# A nanobody interface with Ripening-related protein 1

The target is Ripening-related protein 1 from Petrosaviidae, or possibly one domain of it: MTLNSFAKGGDGGGPSECDNKYHPDDEMVVALSTGWFDGMSRCLKNIMINANGNSVLAKVVDECNSVNGCDKDHDFQTPCANNIVDASPAVWKVLGIPKEVREHSIIWSDA

The starting binder is a nanobody (VHH): EVQLVESGGGVVQPGGSLRLSCVASRITLSTDVMAWYRQTPGNQRDWLATINIVGRTGYADSVKGRFTVSRDNAKNTVYLQMNSLRPEDTALYYCRDNTNDYWGQGTLVTVSS

The site centres on two target loop segments, E17–K21 and D38–C43, and the adjoining strand. Initially, binder T31, V33, N52, I53, R56, N98 and T99 meet the first segment, W47, T50 and R56 meet the second, and N98 also reaches strand residue L44. Residues are numbered sequentially, without an antibody scheme. All structures and binding effects are computed predictions, and none is measured.

## The binder's contacts with target C18–N20 and M40

The first mutant combines G58A in CDR2 with N98L in CDR3. Against the running best, still the starting design, it loses on predicted affinity. Binder G58 grazes target G39 and M40, while N98 hydrogen-bonds to the target's C18 backbone and rests against D19 and L44. Leucine's side chain cannot hydrogen-bond, and alanine may crowd the target, but the mutant cannot be placed reliably enough to test either explanation.

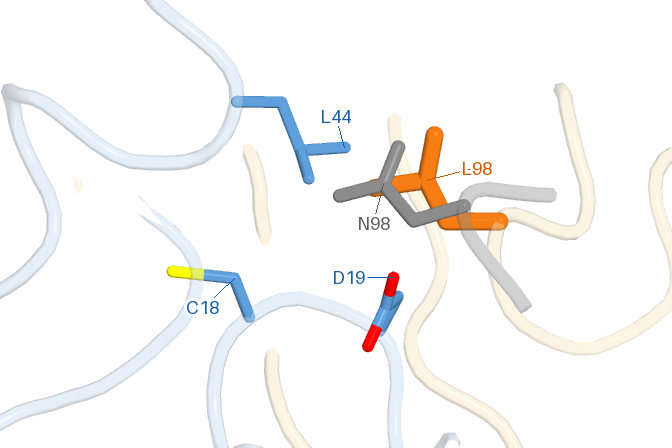
N98L near target C18, D19 and L44, with the old side chain gray, the new one orange and target residues blue. Throughout, dashed lines are the polar contacts of just the one model drawn; the text follows the consensus of the predictions, so the two can differ.

The T50V/Y59F mutant, edited in CDR2, also loses predicted affinity. Each edit removes a hydroxyl group. V50 lies against target M40 as threonine does, and the light touch of position 59 moves from target G39 to S41. Binder R56 gains packing against E17, but framework W47 loses its contact with M40, which may contribute to the decline.

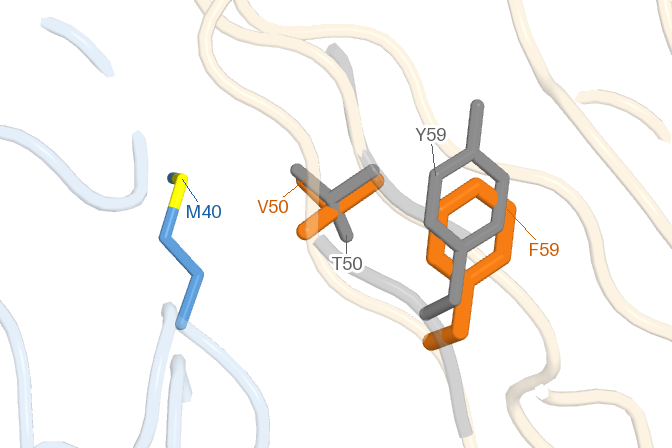
T50V and Y59F, shown with target M40.

Of the running best and the CDR1 mutant D32T/V33I, the better predicted binder is by far the running best. Binder D32 has no lasting target contact, whereas V33 nestles against target C18, D19 and N20. The mutant has no dependable pose. Isoleucine may be too long for this spot, or losing aspartate may disturb CDR1.

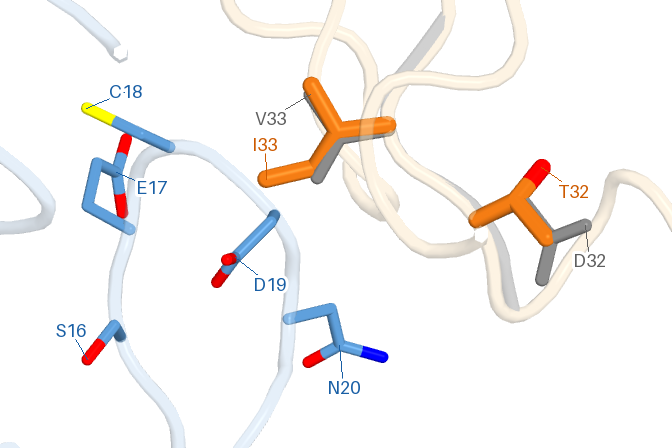
V33I and D32T laid onto the earlier pose, with target S16–N20.

Predicted affinity for V33L/Y59R drops sharply. Leucine again enlarges the side chain facing target C18–N20, and arginine adds charge where binder Y59 only brushes target G39. The new contacts are uncertain, but crowding at position 33 is again plausible.

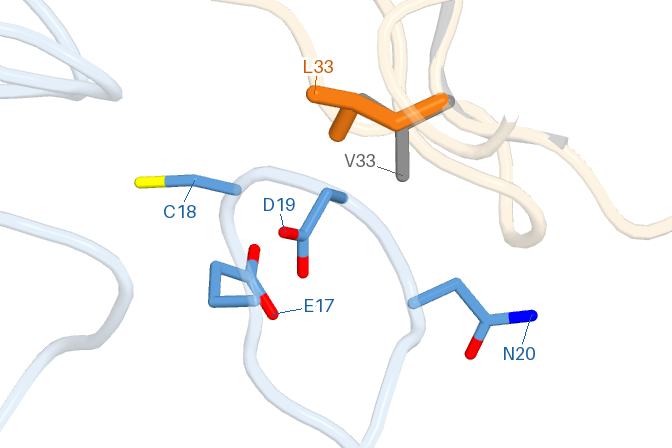
V33L laid onto the earlier pose, with target E17–N20.

Against the running best, V33M/T99W loses heavily on predicted affinity, and its placement is unresolved. In CDR3, bulky tryptophan replaces a threonine that hydrogen-bonds to the target's D19 backbone. Isoleucine, leucine and methionine at binder position 33 all accompany large losses, suggesting limited room, though each comes with another edit. The starting design remains the running best.

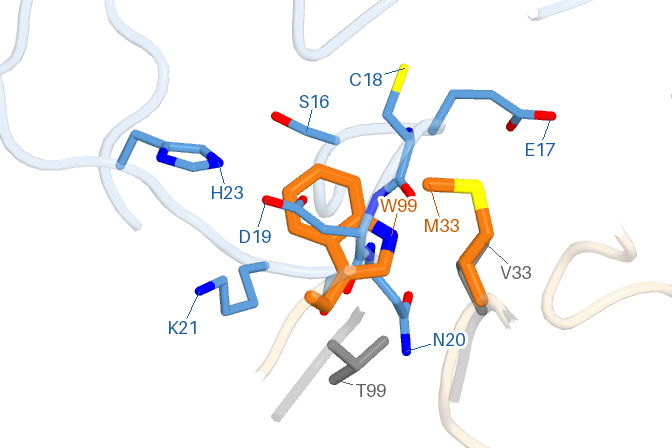
V33M and T99W laid onto the earlier pose, with target S16–K21 and H23.

## CDR1 and CDR2 along target E17–K21

The T31D/I53N mutant gains predicted affinity and becomes the running best. In CDR1, T31's backbone hydrogen bond to target N20 gives way to a salt bridge between D31 and target K21. In CDR2, I53 lies against N20, whereas N53 packs against D19 and hydrogen-bonds to its backbone. Both replacements appear well matched to this polar loop, although their contributions cannot be separated.

The pose also shifts. Binder V33 leaves target C18 and N20 and gains L44, W47 reaches G39, and T50 forms a hydrogen bond to the M40 backbone. Binder N52 loses its original hydrogen bond to E17.

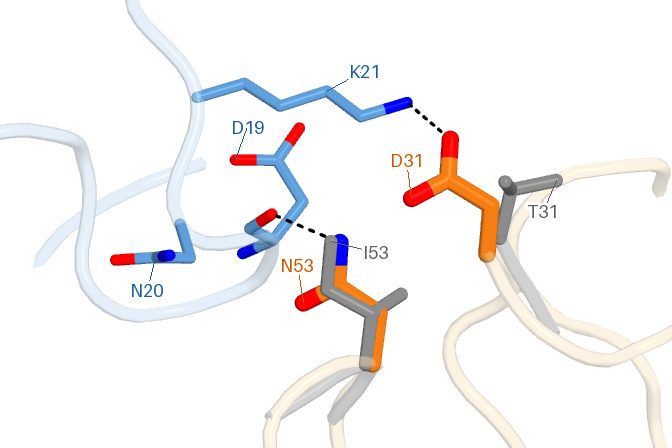
I53N and T31D with target D19, N20 and K21, the old binder laid onto the new pose.

Of the running best and the CDR2 mutant N52D/R56P, the running best is predicted to bind much more strongly. In the shifted pose, binder N52 hydrogen-bonds to the target's E17 backbone and touches M40, while R56 forms a salt bridge with E17. The edits remove that positive partner and place a negative charge near the glutamate, and proline also constrains the loop. These are likely reasons for the loss, although no reliable pose emerges.

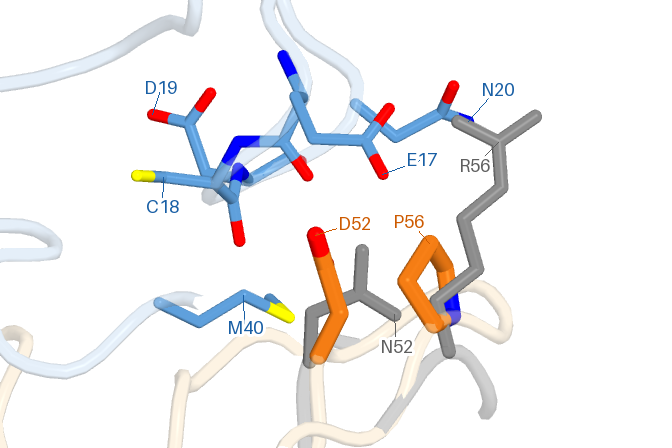
N52D and R56P laid onto the earlier pose, with target E17–N20 and M40.

## Contacts with target N20, L44 and K45

Predicted affinity for V54I/T99N goes up, and both edits are carried forward. In CDR2, I54 packs against target N20 as valine does, with an extra carbon available. In CDR3, T99 only skims target L44 in the current pose, whereas the longer N99 rests against it. Slightly greater reach at either position could account for the gain.

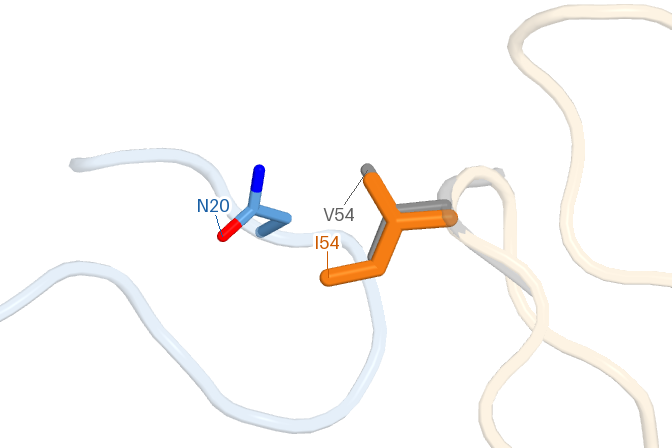
V54I beside target N20.

Against the running best, the CDR3 mutant R96E/D101E wins on predicted affinity and takes its place. Binder R96 holds a positive charge close to target K45, and E96 turns this repulsion into a salt bridge, while binder Y37 loses its hydrogen bond to K45. Position 101 makes no persistent target contact with either acid. The charge reversal is therefore the likelier cause, though it is not tested alone.

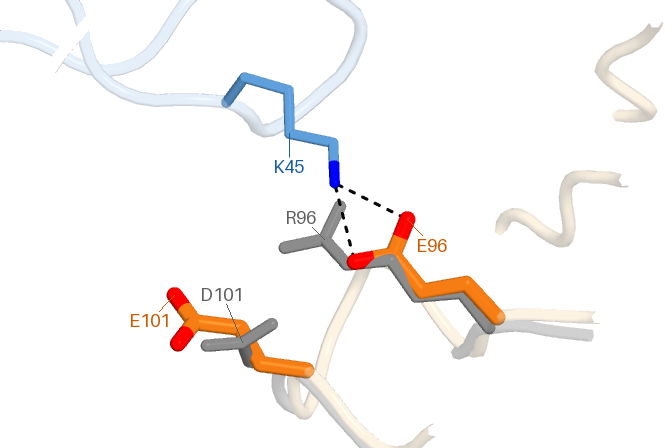
R96E and D101E, shown with target K45.

The I54V/N99T mutant, which restores two starting residues, loses predicted affinity. Binder V54 still meets target N20, but T99 withdraws to a faint contact with L44, and T50 loses its hydrogen bond to the M40 backbone. The I54/N99 pair thus appears useful in both backgrounds and is retained.

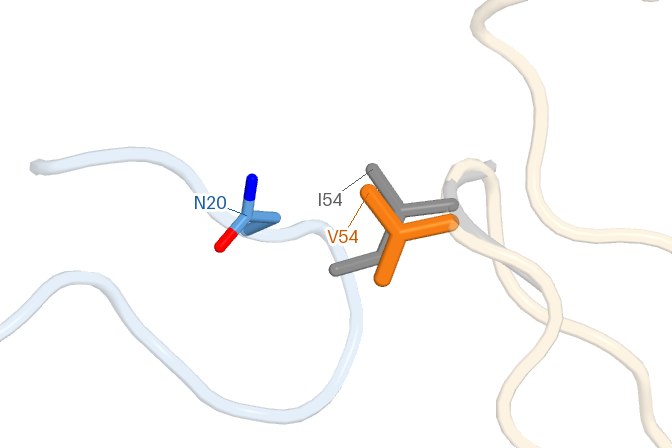
I54V beside target N20.

## Binder positions facing target E17–K21 and G39–K45

Of the running best and D31Y/G58Y, the running best is much the stronger predicted binder. Y31 gives up the salt bridge to target K21 and finds no stable replacement. The nanobody adopts a different pose, in which Y58 hydrogen-bonds to the target's N52 and H104 and packs against its I97, P98, V101 and H104. Tyrosine may not fit where G58 grazes target G39 and M40, and its new contacts do not appear to compensate.

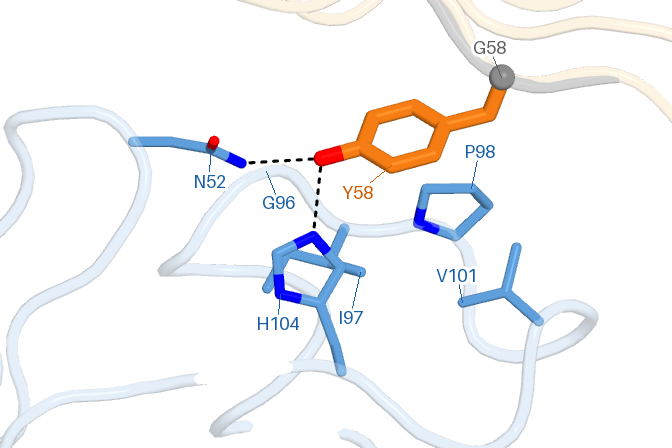
G58Y with target N52, G96, I97, P98, V101 and H104, the old binder laid onto the new pose.

Predicted affinity for D31P/N52Q falls steeply, and the mutant cannot be positioned with confidence. Proline removes the charge that pairs with target K21 and restricts CDR1. Glutamine retains binder N52's amide, but its extra length may spoil the fit against the target's E17 backbone and M40.

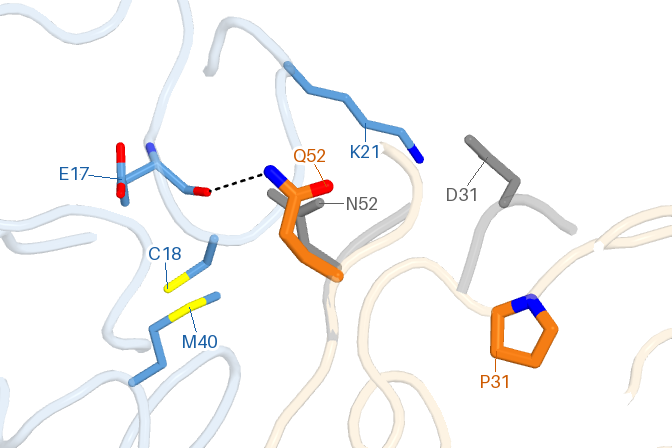
N52Q and D31P, shown with target E17, C18, K21 and M40.

Against the running best, N53P/G58L loses by a wide predicted margin. Proline cannot donate a hydrogen bond, so it is a poor substitute for binder N53 at the target's D19 backbone. Leucine adds bulk beside target G39 and M40. Either edit could also distort CDR2, and no trustworthy pose is available to distinguish these effects.

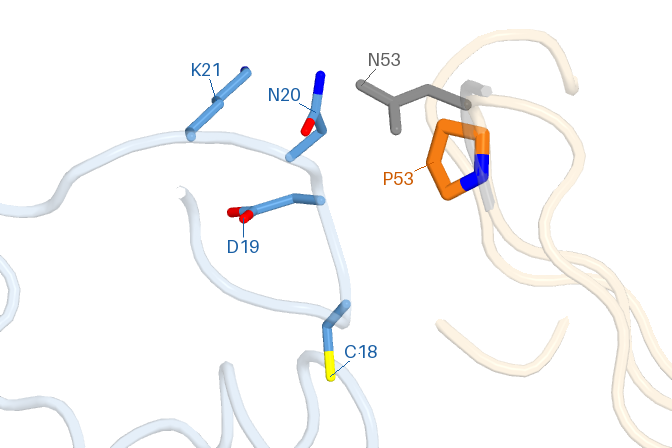
N53P, shown with target C18–K21.

The D31N/N98Y mutant suffers a large loss of predicted affinity. Binder N31 resembles aspartate in shape but lacks its charge, and the salt bridge to target K21 disappears. In the running best, N98 hydrogen-bonds to the target's C43 backbone and touches L44. Y98 instead bonds to the S41 backbone and spreads over C43, L44 and K45. Meanwhile, binder W47 loses its packing against M40, and T50 its hydrogen bond there. The ring's broader contact apparently does not offset these losses.

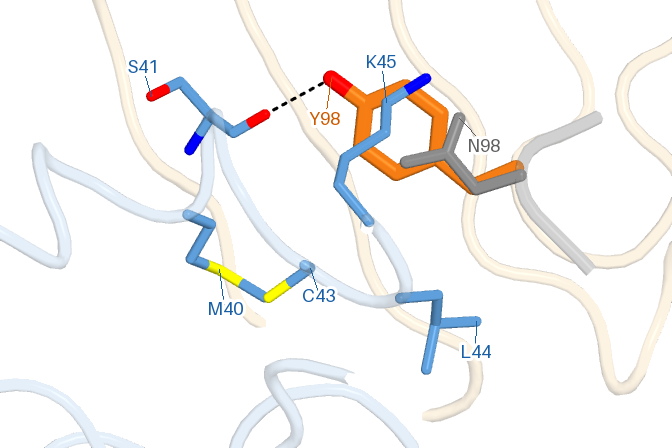
N98Y, shown with target M40, S41, C43, L44 and K45.

Of the running best and G58P/N99L, the predictions strongly favor the running best. Proline stiffens CDR2 at the glycine beside target G39 and M40. Leucine might seem a natural partner for target L44, against which binder N99 packs, but the mutant's pose is uncertain and any such benefit could be masked by the proline.

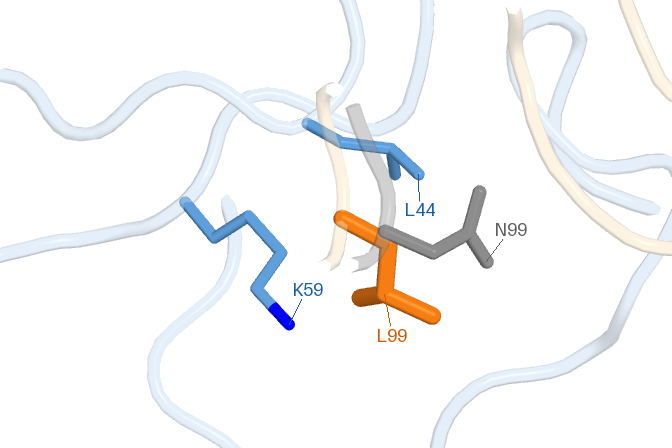
N99L laid onto the earlier pose, with target L44 and K59.

Predicted affinity for I54Y/G58S goes down markedly, again without a reliable pose. Tyrosine puts a large ring where binder I54 meets target N20, and serine adds a small side chain near target G39 and M40. Every mutant replacing G58 fares worse, which suggests a need for glycine's small size or backbone freedom, although none isolates that position.

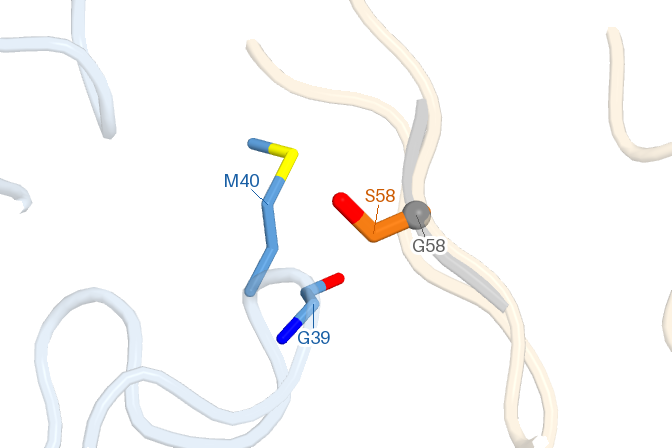
G58S laid onto the earlier pose, with target G39 and M40.

## The resulting interface

The best design overall carries T31D, I53N, V54I, R96E, T99N and D101E. Its interface is modelled with confidence, and it is predicted to bind far better than the starting nanobody.

Its sequence is: EVQLVESGGGVVQPGGSLRLSCVASRITLSDDVMAWYRQTPGNQRDWLATINNIGRTGYADSVKGRFTVSRDNAKNTVYLQMNSLRPEDTALYYCEDNNNEYWGQGTLVTVSS

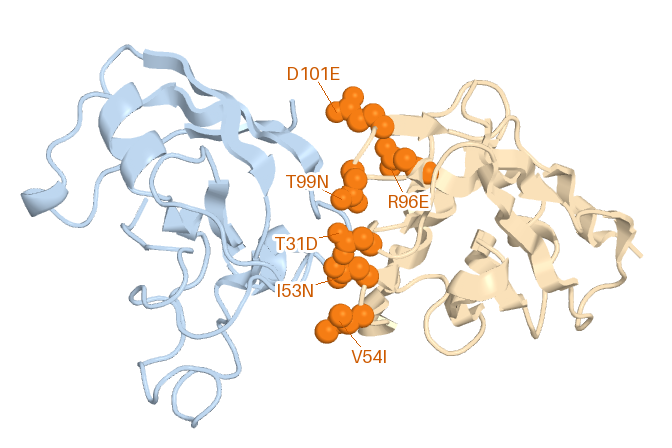
The whole final complex, with the target pale blue, the binder pale orange and side chains that differ from the start as orange spheres.

The predictions favor a binder that complements the target's charges, with acidic D31 facing K21, acidic E96 facing K45 and basic R56 facing E17. Small polar side chains suit the exposed target backbone: binder N52 bonds to E17, N53 to D19, T50 to M40 and N98 to C43. Packing comes from binder W47 across target G39–S41, compact V33 against D19 and L44, I54 against N20, and N98 and N99 against L44.

The predictions disfavor enlarging binder V33, replacing G58, removing the charge at position 31, placing like charges near target E17 or K45, and introducing proline or large rings at the contacting loop positions tested. Because every edit is tested in a pair, these preferences are inferences, best supported where several mutants agree.